Scientist: What is the target?

Colleague: A secreted protein from Nocardiaceae, possibly just one domain of it. The site consists mostly of loops, with a few strand residues.

Scientist: Here is the target sequence: MLVVPLLLGVGAGTAVASPQTTLLQIPVVTGFQIAPGAVPGGLFQTIPIQATVGEEPGVLKISAANIAPYADQYPYRSLGVSFRNLDVGLRGTASLRHWQDNPNPDPADGVPPTRNEQLPPQVTLPTGVGWVSVTVTHYRDYGNGAPYADTLIAGQGLIYVP

And the starting design, a 64-residue helical minibinder: SLADEQKREFHRRARSYIARVQDFLENYPDSKPRTLRYARRSLRQLEYTLDQDISPEEFLRLFA

Backbone model:
Amino acid sequence: MLVVPLLLGVGAGTAVASPQTTLLQIPVVTGFQIAPGAVPGGLFQTIPIQATVGEEPGVLKISAANIAPYADQYPYRSLGVSFRNLDVGLRGTASLRHWQDNPNPDPADGVPPTRNEQLPPQVTLPTGVGWVSVTVTHYRDYGNGAPYADTLIAGQGLIYVP
Amino acid sequence: SLADEQKREFHRRARSYIARVQDFLENYPDSKPRTLRYARRSLRQLEYTLDQDISPEEFLRLFA
């Protein structure tokens, strides 16, 4: 068959697995904004969480699915991710933002950037291969103390990481 | 069970939120009417959650 050389050309393959992105079964639900500076999204803000696997062995990526446009309250907010690999017991944490950068920053305000403005919109977690339990918590951080949890429902998921 | 633990934590957080919403309504009675309506609705939803032993999954189905 004249196509035998093409078959020997290899790599028709699926040598590289395609990444898979899913949502955690339980989204994050925060409280509503009842102070100055309304939070978009109504009474309870629901933040669906994306999980991406298959880009590298034993690597899980986490981000918010509906990354919010910038508003003045967002620099005081973040998501904390906690994972546990149930097969090998590896654990870890990371922080990310679920909101977009300010498209029109005003340097004349003289306000220093918050620590949350430096957070990435996606985090990469070296979980190892296996079944990974993920918990996502919403935090508020006004810079005058430790961040504190402000979460009605924590995001939750169980994900196989190849 | 893990589901029971998650529900207990959800209810603990719901009680904390009820206290915050009650405190807001008490201290800021002159807030915009829309804000007060949302605060009172949230209070009712959280109270219903505790009274009816609602799970996080059912809360999402009912109110989200």

Colleague: All the structures and changes in binding we discuss are computed, not measured. That design is our first baseline, and any mutant that improves on the baseline replaces it.

Scientist: If p.Arg13Phe, p.Tyr17Glu, p.Arg20Lys and p.Glu57Asp go into the binder, is the complex more or less stable?

Colleague: Much less stable, by prediction, with no reliable pose. In the baseline's first helix, Arg13 rests on target Thr151 and Leu152, Tyr17 hydrogen-bonds to target Asp150, and Arg20 forms a salt bridge with it. Glutamate at 17 might repel that aspartate, but the four mutations can't be separated.

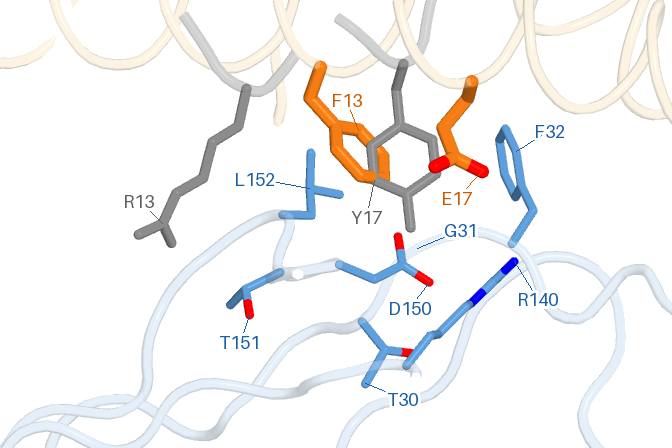
Close-up of p.Tyr17Glu and p.Arg13Phe near target Asp150, Thr151 and Leu152, with old side chains gray, new ones orange and target residues blue. Each close-up shows one of several predicted models, with close polar atoms joined by dashes; the text follows the consensus of the predictions, so the two can differ.

Scientist: Suppose p.Ser42Glu is present. Does that make a poorer binder?

Colleague: Yes, a poorer one is predicted. Ser42, in helix two, lies against target Phe44. Glutamate also reaches target Gly42 and Leu43, hydrogen-bonding to the latter's backbone. Burying a charge beside hydrophobic residues may cost more than those contacts return.

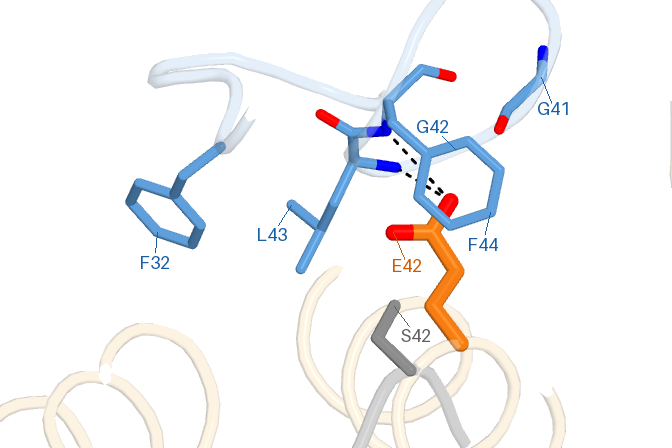
Close-up of p.Ser42Glu with target Gly42, Leu43 and Phe44.

Scientist: Is the target bound less tightly after p.Tyr17Phe, p.Val21Lys, p.Tyr38Leu and p.Phe59Met?

Colleague: Yes, far less tightly in the model, which cannot place the binder with confidence. Position 17 loses its hydroxyl, and lysine puts a charge where Val21 meets target Phe32. Helix three also gives up the Phe59 ring that covers target Phe44, Leu152 and Ile153. Any of these could contribute.

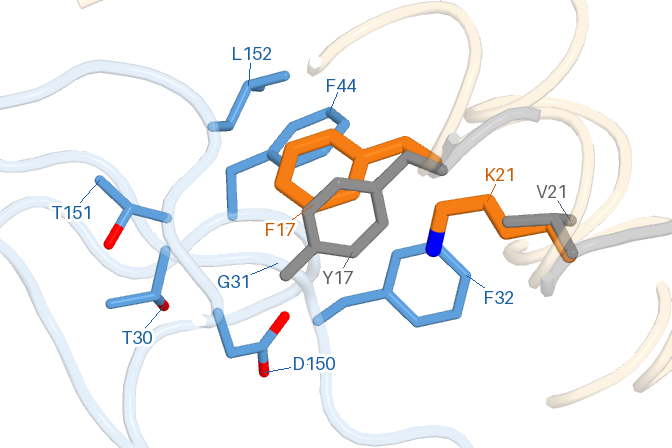
Close-up of p.Tyr17Phe and p.Val21Lys, overlaid on the baseline pose, with target Phe32 and Asp150.

Scientist: With p.Phe10Trp, p.Arg13Glu, p.Ser42Asn and p.Leu60Ile, does the complex gain or lose stability?

Colleague: It is predicted to lose a great deal, and its arrangement is uncertain. Phe10, in helix one, sits on target Leu152 and Ile153, where tryptophan may be too bulky. But the mutant also reverses the charge at 13 and reshapes Leu60, which touches target Pro27 and Ile153.

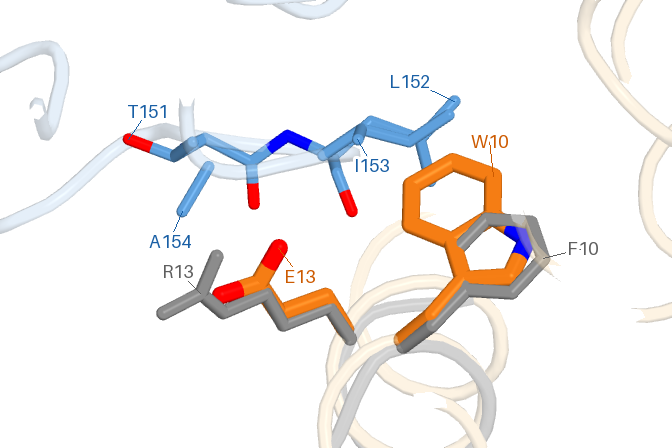
Close-up of p.Arg13Glu and p.Phe10Trp, overlaid on the baseline pose, with target Leu152 and Ile153.

Scientist: Would p.Phe59Ile and p.Leu60Pro make the binder poorer?

Colleague: Yes, much poorer by prediction, with no dependable pose. Both original residues press on target Ile153 from helix three. Isoleucine offers less surface than phenylalanine, and proline lacks the backbone hydrogen a helix needs, so packing and folding may both suffer.

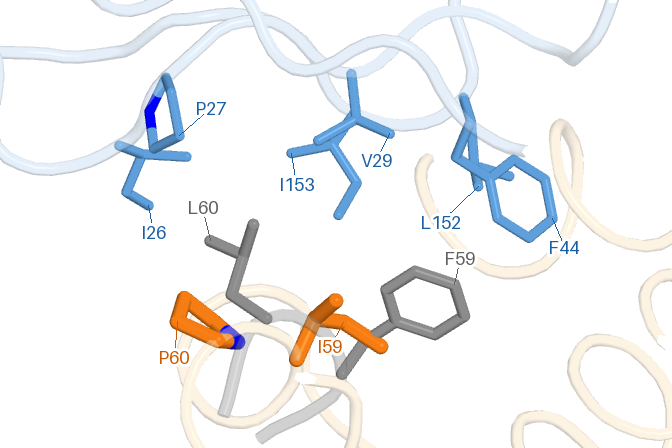
Close-up of p.Phe59Ile and p.Leu60Pro, overlaid on the baseline pose, with target Pro27, Phe44 and Ile153.

Scientist: Does binding loosen after p.Phe10Tyr, p.Arg13Val, p.Tyr17Ala and p.Ala39Tyr?

Colleague: Yes, it is expected to loosen greatly, and no clear pose emerges. Shortening 13 and 17 together probably uncovers target Leu152. Meanwhile helix two gains a large ring at 39, which has no consistent target contact in the baseline.

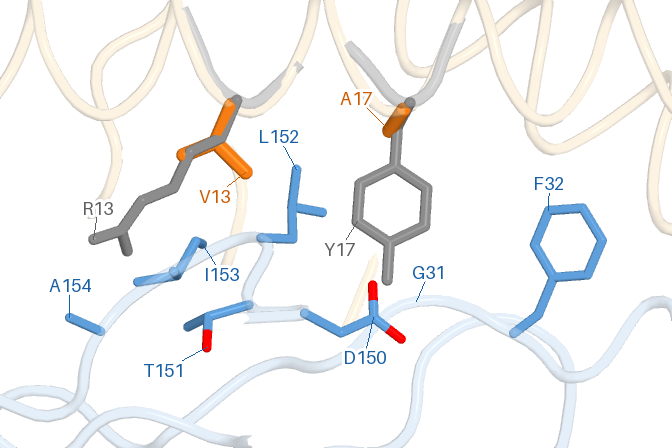
Close-up of p.Tyr17Ala and p.Arg13Val, overlaid on the baseline pose, with target Asp150, Thr151 and Leu152.

Scientist: If p.Tyr38Val and p.Pro56Leu go in, is the complex more or less stable?

Colleague: Far less stable, as computed, and the placement is unreliable. Tyr38, in helix two, only grazes target Leu43, whereas Pro56, in helix three, rests on target Ile153. Losing that compact, rigid ring seems the likelier cause, though neither mutation is isolated.

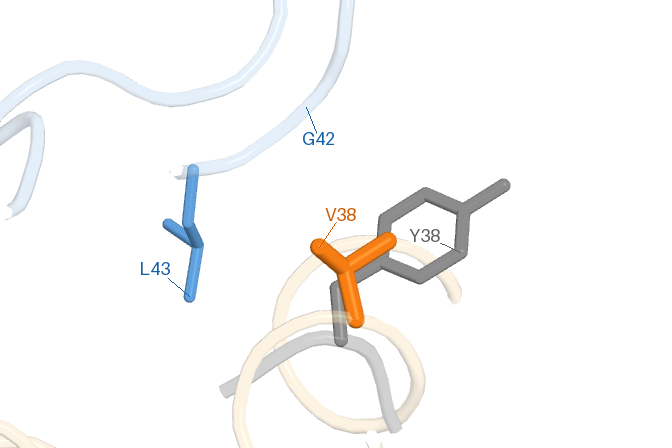
Close-up of p.Tyr38Val with target Gly42 and Leu43.

Scientist: Suppose the binder carries p.Ser42Leu and p.Leu46Tyr. Is it poorer?

Colleague: Yes, the prediction is much poorer, without a settled pose. Both helix-two residues meet target Phe44, and Leu46 also reaches target Leu152. Enlarging both may overcrowd that patch.

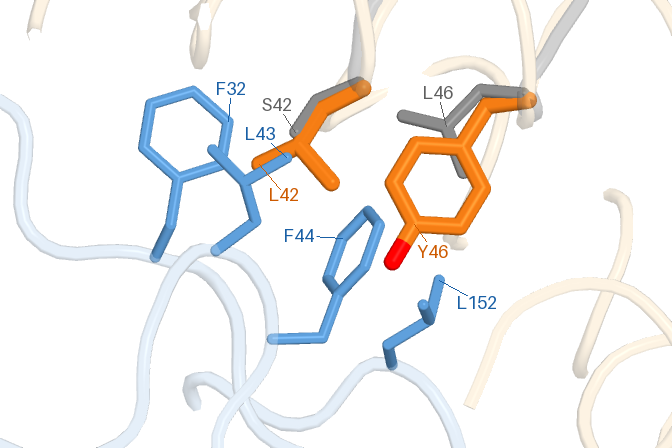
Close-up of p.Leu46Tyr and p.Ser42Leu, overlaid on the baseline pose, with target Phe44 and Leu152.

Scientist: Is the target held less tightly after p.Arg13Leu, p.Tyr38Asn, p.Glu57Asp and p.Leu60Phe?

Colleague: Yes, far less tightly by prediction, with no trustworthy structure. In helix three, aspartate shortens the side chain lying against target Ile26, and phenylalanine adds bulk beside target Pro27. Position 13 changes too, so the cause stays open.

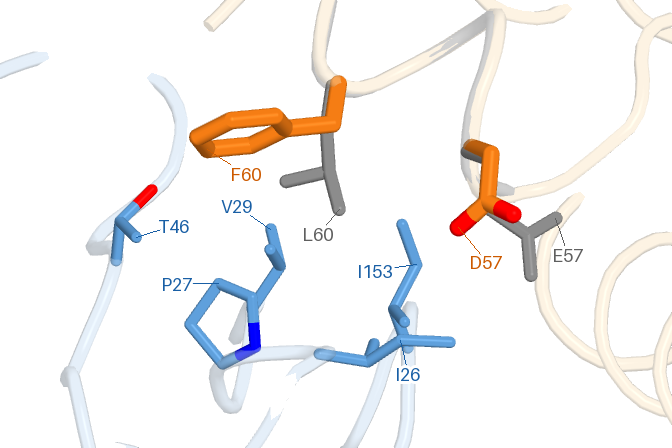
Close-up of p.Leu60Phe and p.Glu57Asp, overlaid on the baseline pose, with target Ile26, Pro27 and Ile153.

Scientist: What do p.Tyr17Lys and p.Arg41Leu do to the stability of the complex?

Colleague: They lower its predicted stability. Lys17 forms a salt bridge with target Asp150 and a hydrogen bond to the backbone of target Phe32, but leaves target Leu152. The binder shifts, and Arg20 loses its own salt bridge. Leu41 touches target Leu43 as arginine does, so the lost hydrophobic cover at 17 may matter more.

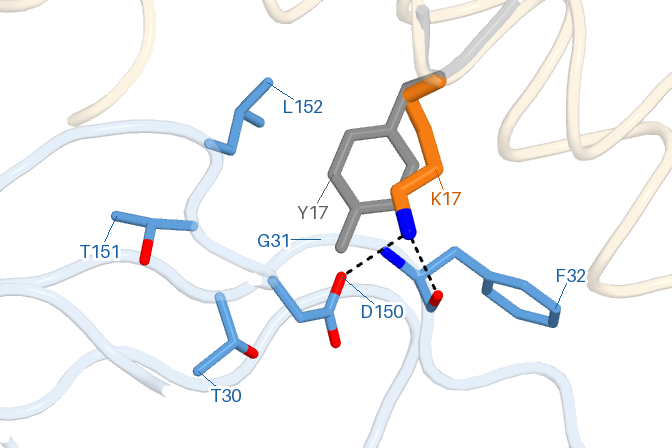
Close-up of p.Tyr17Lys with target Phe32, Asp150 and Leu152.

Scientist: Would p.Phe10Tyr alone make a poorer binder?

Colleague: No, a better one is predicted, and it becomes the baseline. Tyrosine covers target Leu152 and Ile153 just as phenylalanine does, while binder Arg20 loses its salt bridge to target Asp150. The contacts don't explain the gain.

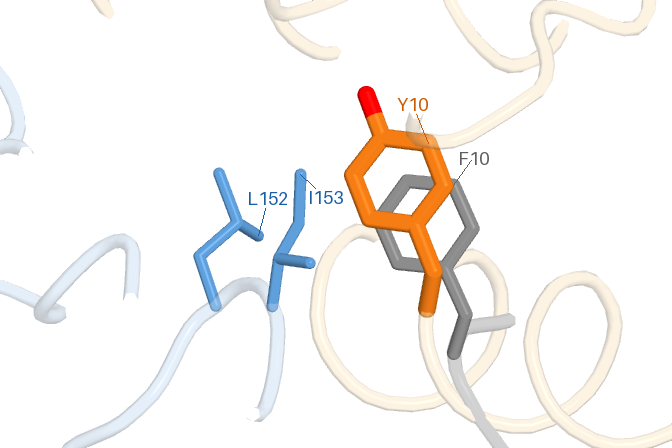
Close-up of p.Phe10Tyr with target Leu152 and Ile153.

Scientist: Does binding weaken after p.Phe24Leu, p.Tyr28Met, p.Glu57Ile and p.Phe59Tyr?

Colleague: Yes, sharply in the prediction, and the pose is unresolved. Phe24, in helix one, spans target Ile34, Ala35 and Pro36, and the binder's loop residue Tyr28 also meets that proline. Removing both rings may loosen this edge, while a hydroxyl at 59 may suit its hydrophobic surroundings poorly.

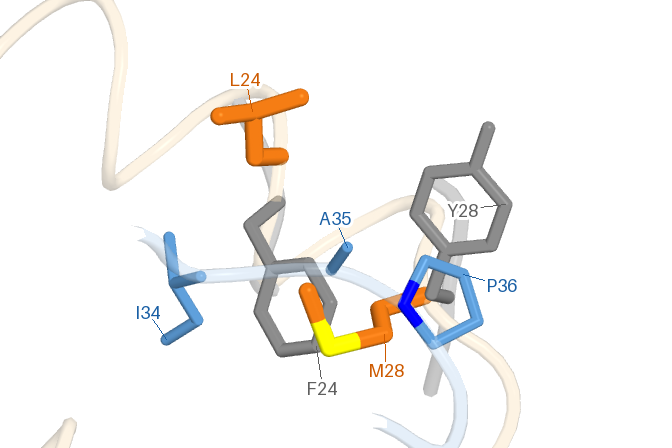
Close-up of p.Phe24Leu and p.Tyr28Met, overlaid on the baseline pose, with target Ile34, Ala35 and Pro36.

Scientist: With p.Tyr10Phe, p.Arg13Gly, p.Tyr17Leu and p.Glu57Ser, is the complex more or less stable?

Colleague: Much less stable, the model says. Gly13 hardly reaches target Leu152, Leu17 cannot make tyrosine's hydrogen bonds to target Asp150 and Thr151, and Ser57 lets go of target Ile26. The mutant also undoes the gain at 10, and glycine may weaken the helix.

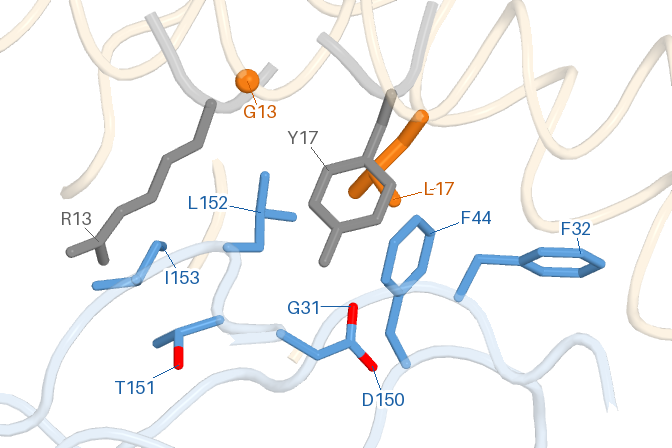
Close-up of p.Tyr17Leu and p.Arg13Gly with target Phe32, Asp150 and Leu152.

Scientist: Suppose p.Ser31Met and p.Pro56Tyr are present. Is the binder poorer?

Colleague: Yes, much poorer as computed, with no convincing pose. The binder's loop residue Ser31 just brushes target Pro36. Tyrosine may not fit where Pro56 meets target Ile153, as with leucine earlier, though each comes with a second mutation.

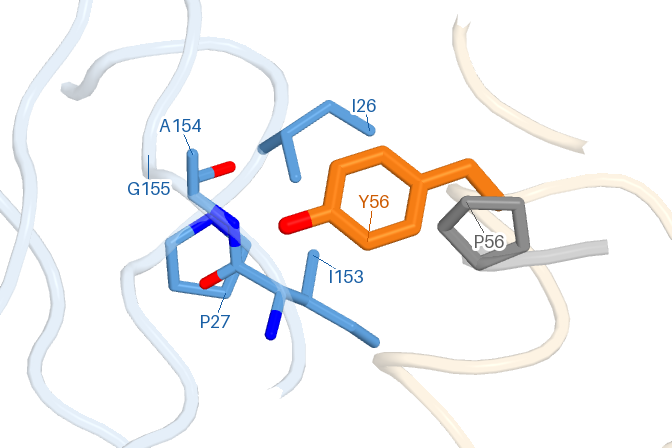
Close-up of p.Pro56Tyr, overlaid on the baseline pose, with target Ile26, Pro27 and Ile153.

Scientist: Is the target bound less tightly after p.Tyr17Leu alone?

Colleague: Yes, less tightly by prediction. Leucine keeps the packing against target Gly31, Phe32 and Leu152, but drops the hydrogen bonds to target Asp150 and the Thr151 backbone. On this baseline, new contacts from binder Gln6 and Leu60 apparently don't compensate.

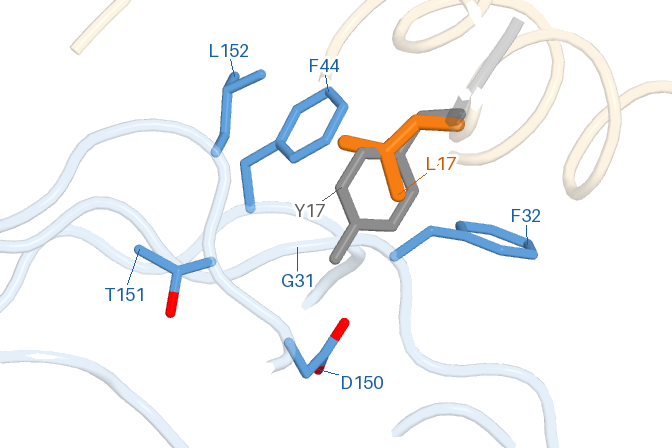
Close-up of p.Tyr17Leu with target Gly31, Phe32, Asp150 and Leu152.

Scientist: If p.Arg13Asn goes in, is the complex more or less stable?

Colleague: Its predicted stability falls a long way. Yet asparagine still touches target Leu152 and adds hydrogen bonds to the backbone of target Thr151 and Leu152, while binder Arg20 regains its salt bridge. These contacts don't account for the loss.

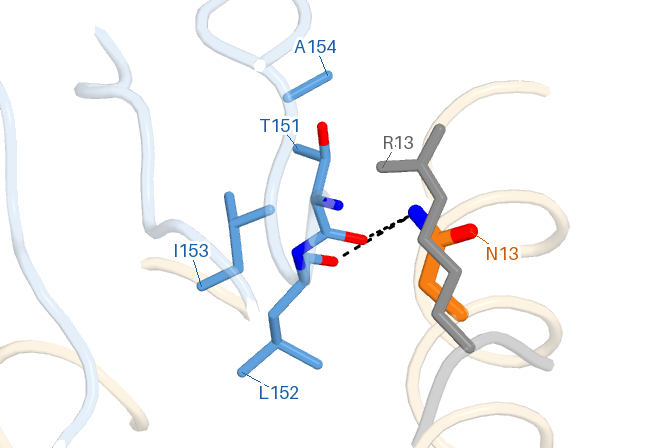
Close-up of p.Arg13Asn with target Thr151 and Leu152.

Scientist: Would p.Val21His and p.Phe24Val make the binder poorer?

Colleague: Yes, a far poorer one is expected, with its position uncertain. Histidine brings a larger, polar ring to valine's place against target Phe32, and valine at 24 is probably too short to cover target Ile34. Both could erode helix one's hydrophobic face.

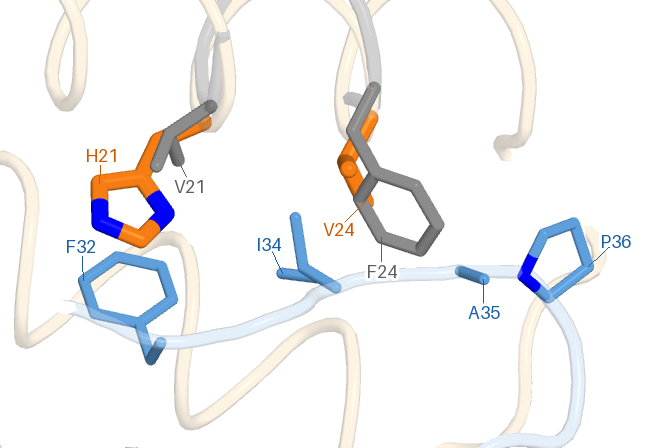
Close-up of p.Phe24Val and p.Val21His, overlaid on the baseline pose, with target Phe32 and Ile34.

Scientist: Is the target held less tightly after p.Gln6Arg, p.Tyr10Met, p.Arg13Asn and p.Tyr38Asp?

Colleague: No, more tightly by prediction, so all four enter the baseline. In helix one, Arg6 trades glutamine's hydrogen bond to the target Ala154 backbone for one to target Gln156, and also touches target Ile26. Met10 keeps the packing on target Leu152 and Ile153, Asn13 makes its backbone hydrogen bonds, and Asp38 stays peripheral. Since p.Arg13Asn alone is unfavorable, context matters. Perhaps flexible methionine lets asparagine settle, but no single mutation can take the credit.

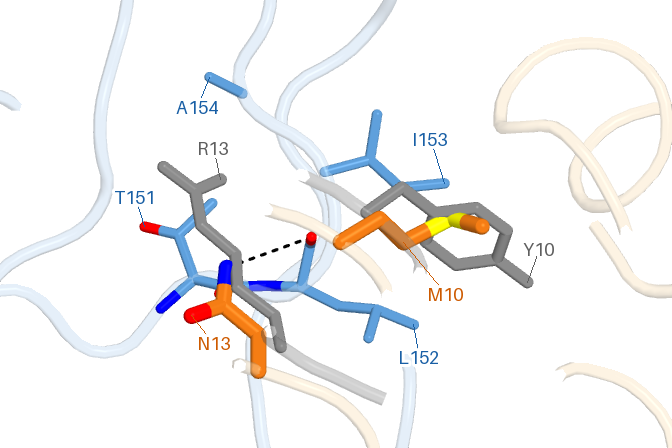
Close-up of p.Arg13Asn and p.Tyr10Met with target Thr151, Leu152 and Ile153.

Scientist: If p.Tyr17Leu and p.Arg20Gln go in, is the complex more or less stable?

Colleague: More stable in the prediction, and both are kept. Leu17 gives up tyrosine's hydrogen bonds and lies against target Gly31, Phe32 and Leu152. Gln20 loses the salt bridge to target Asp150, but also removes a positive charge close to target Arg140. That relief may help, or Asn13's hold on the target backbone may make tyrosine dispensable, which would explain why leucine fares differently here.

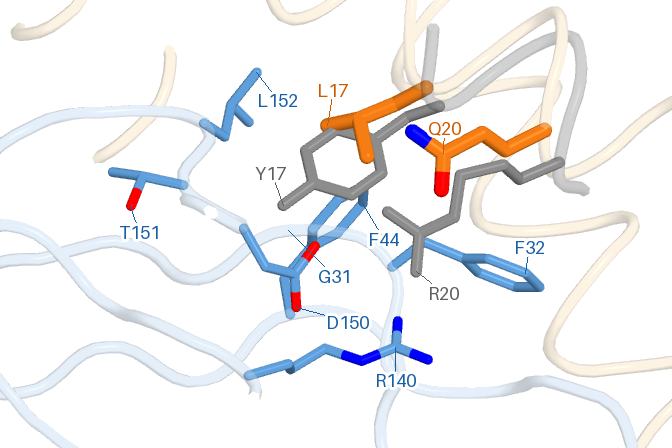
Close-up of p.Tyr17Leu and p.Arg20Gln with target Phe32, Arg140, Asp150 and Leu152.

Scientist: Which design is best overall?

Colleague: That last mutant: SLADERKREMHRNARSLIAQVQDFLENYPDSKPRTLRDARRSLRQLEYTLDQDISPEEFLRLFA

It differs from the start by p.Gln6Arg, p.Phe10Met, p.Arg13Asn, p.Tyr17Leu, p.Arg20Gln and p.Tyr38Asp. It is predicted to bind far better, and its interface is modelled with confidence.

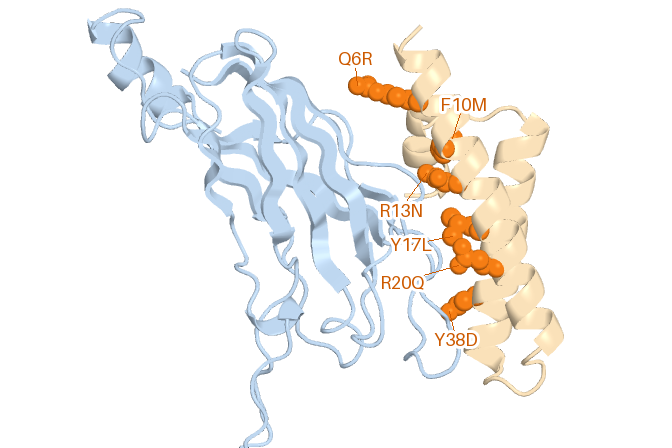
The whole final complex, with the target pale blue, the binder pale orange and side chains that differ from the start as orange spheres.

Scientist: So what does this target want from a binder?

Colleague: The predictions favor close hydrophobic cover of target Leu152 and Ile153, supplied by binder Met10, Leu17, Leu46, Pro56 and Phe59. Binder Val21 and Phe24 extend it over target Phe32 and Ile34, Leu60 meets target Pro27, and a small Ser42 suits target Phe44. Among polar residues, they favor Arg6 beside target Gln156, Asn13 bonding to the target backbone and a neutral Gln20, with no need for a salt bridge to target Asp150. Keep those alongside their accompanying mutations, because Asn13 and Leu17 each fare worse when introduced alone.

The predictions argue against a charge at 42 and, more tentatively because the mutations come in groups, against charge at 17 or 21, extra bulk at 46 or 56, a smaller residue at 24, replacing Phe59, and proline at 60.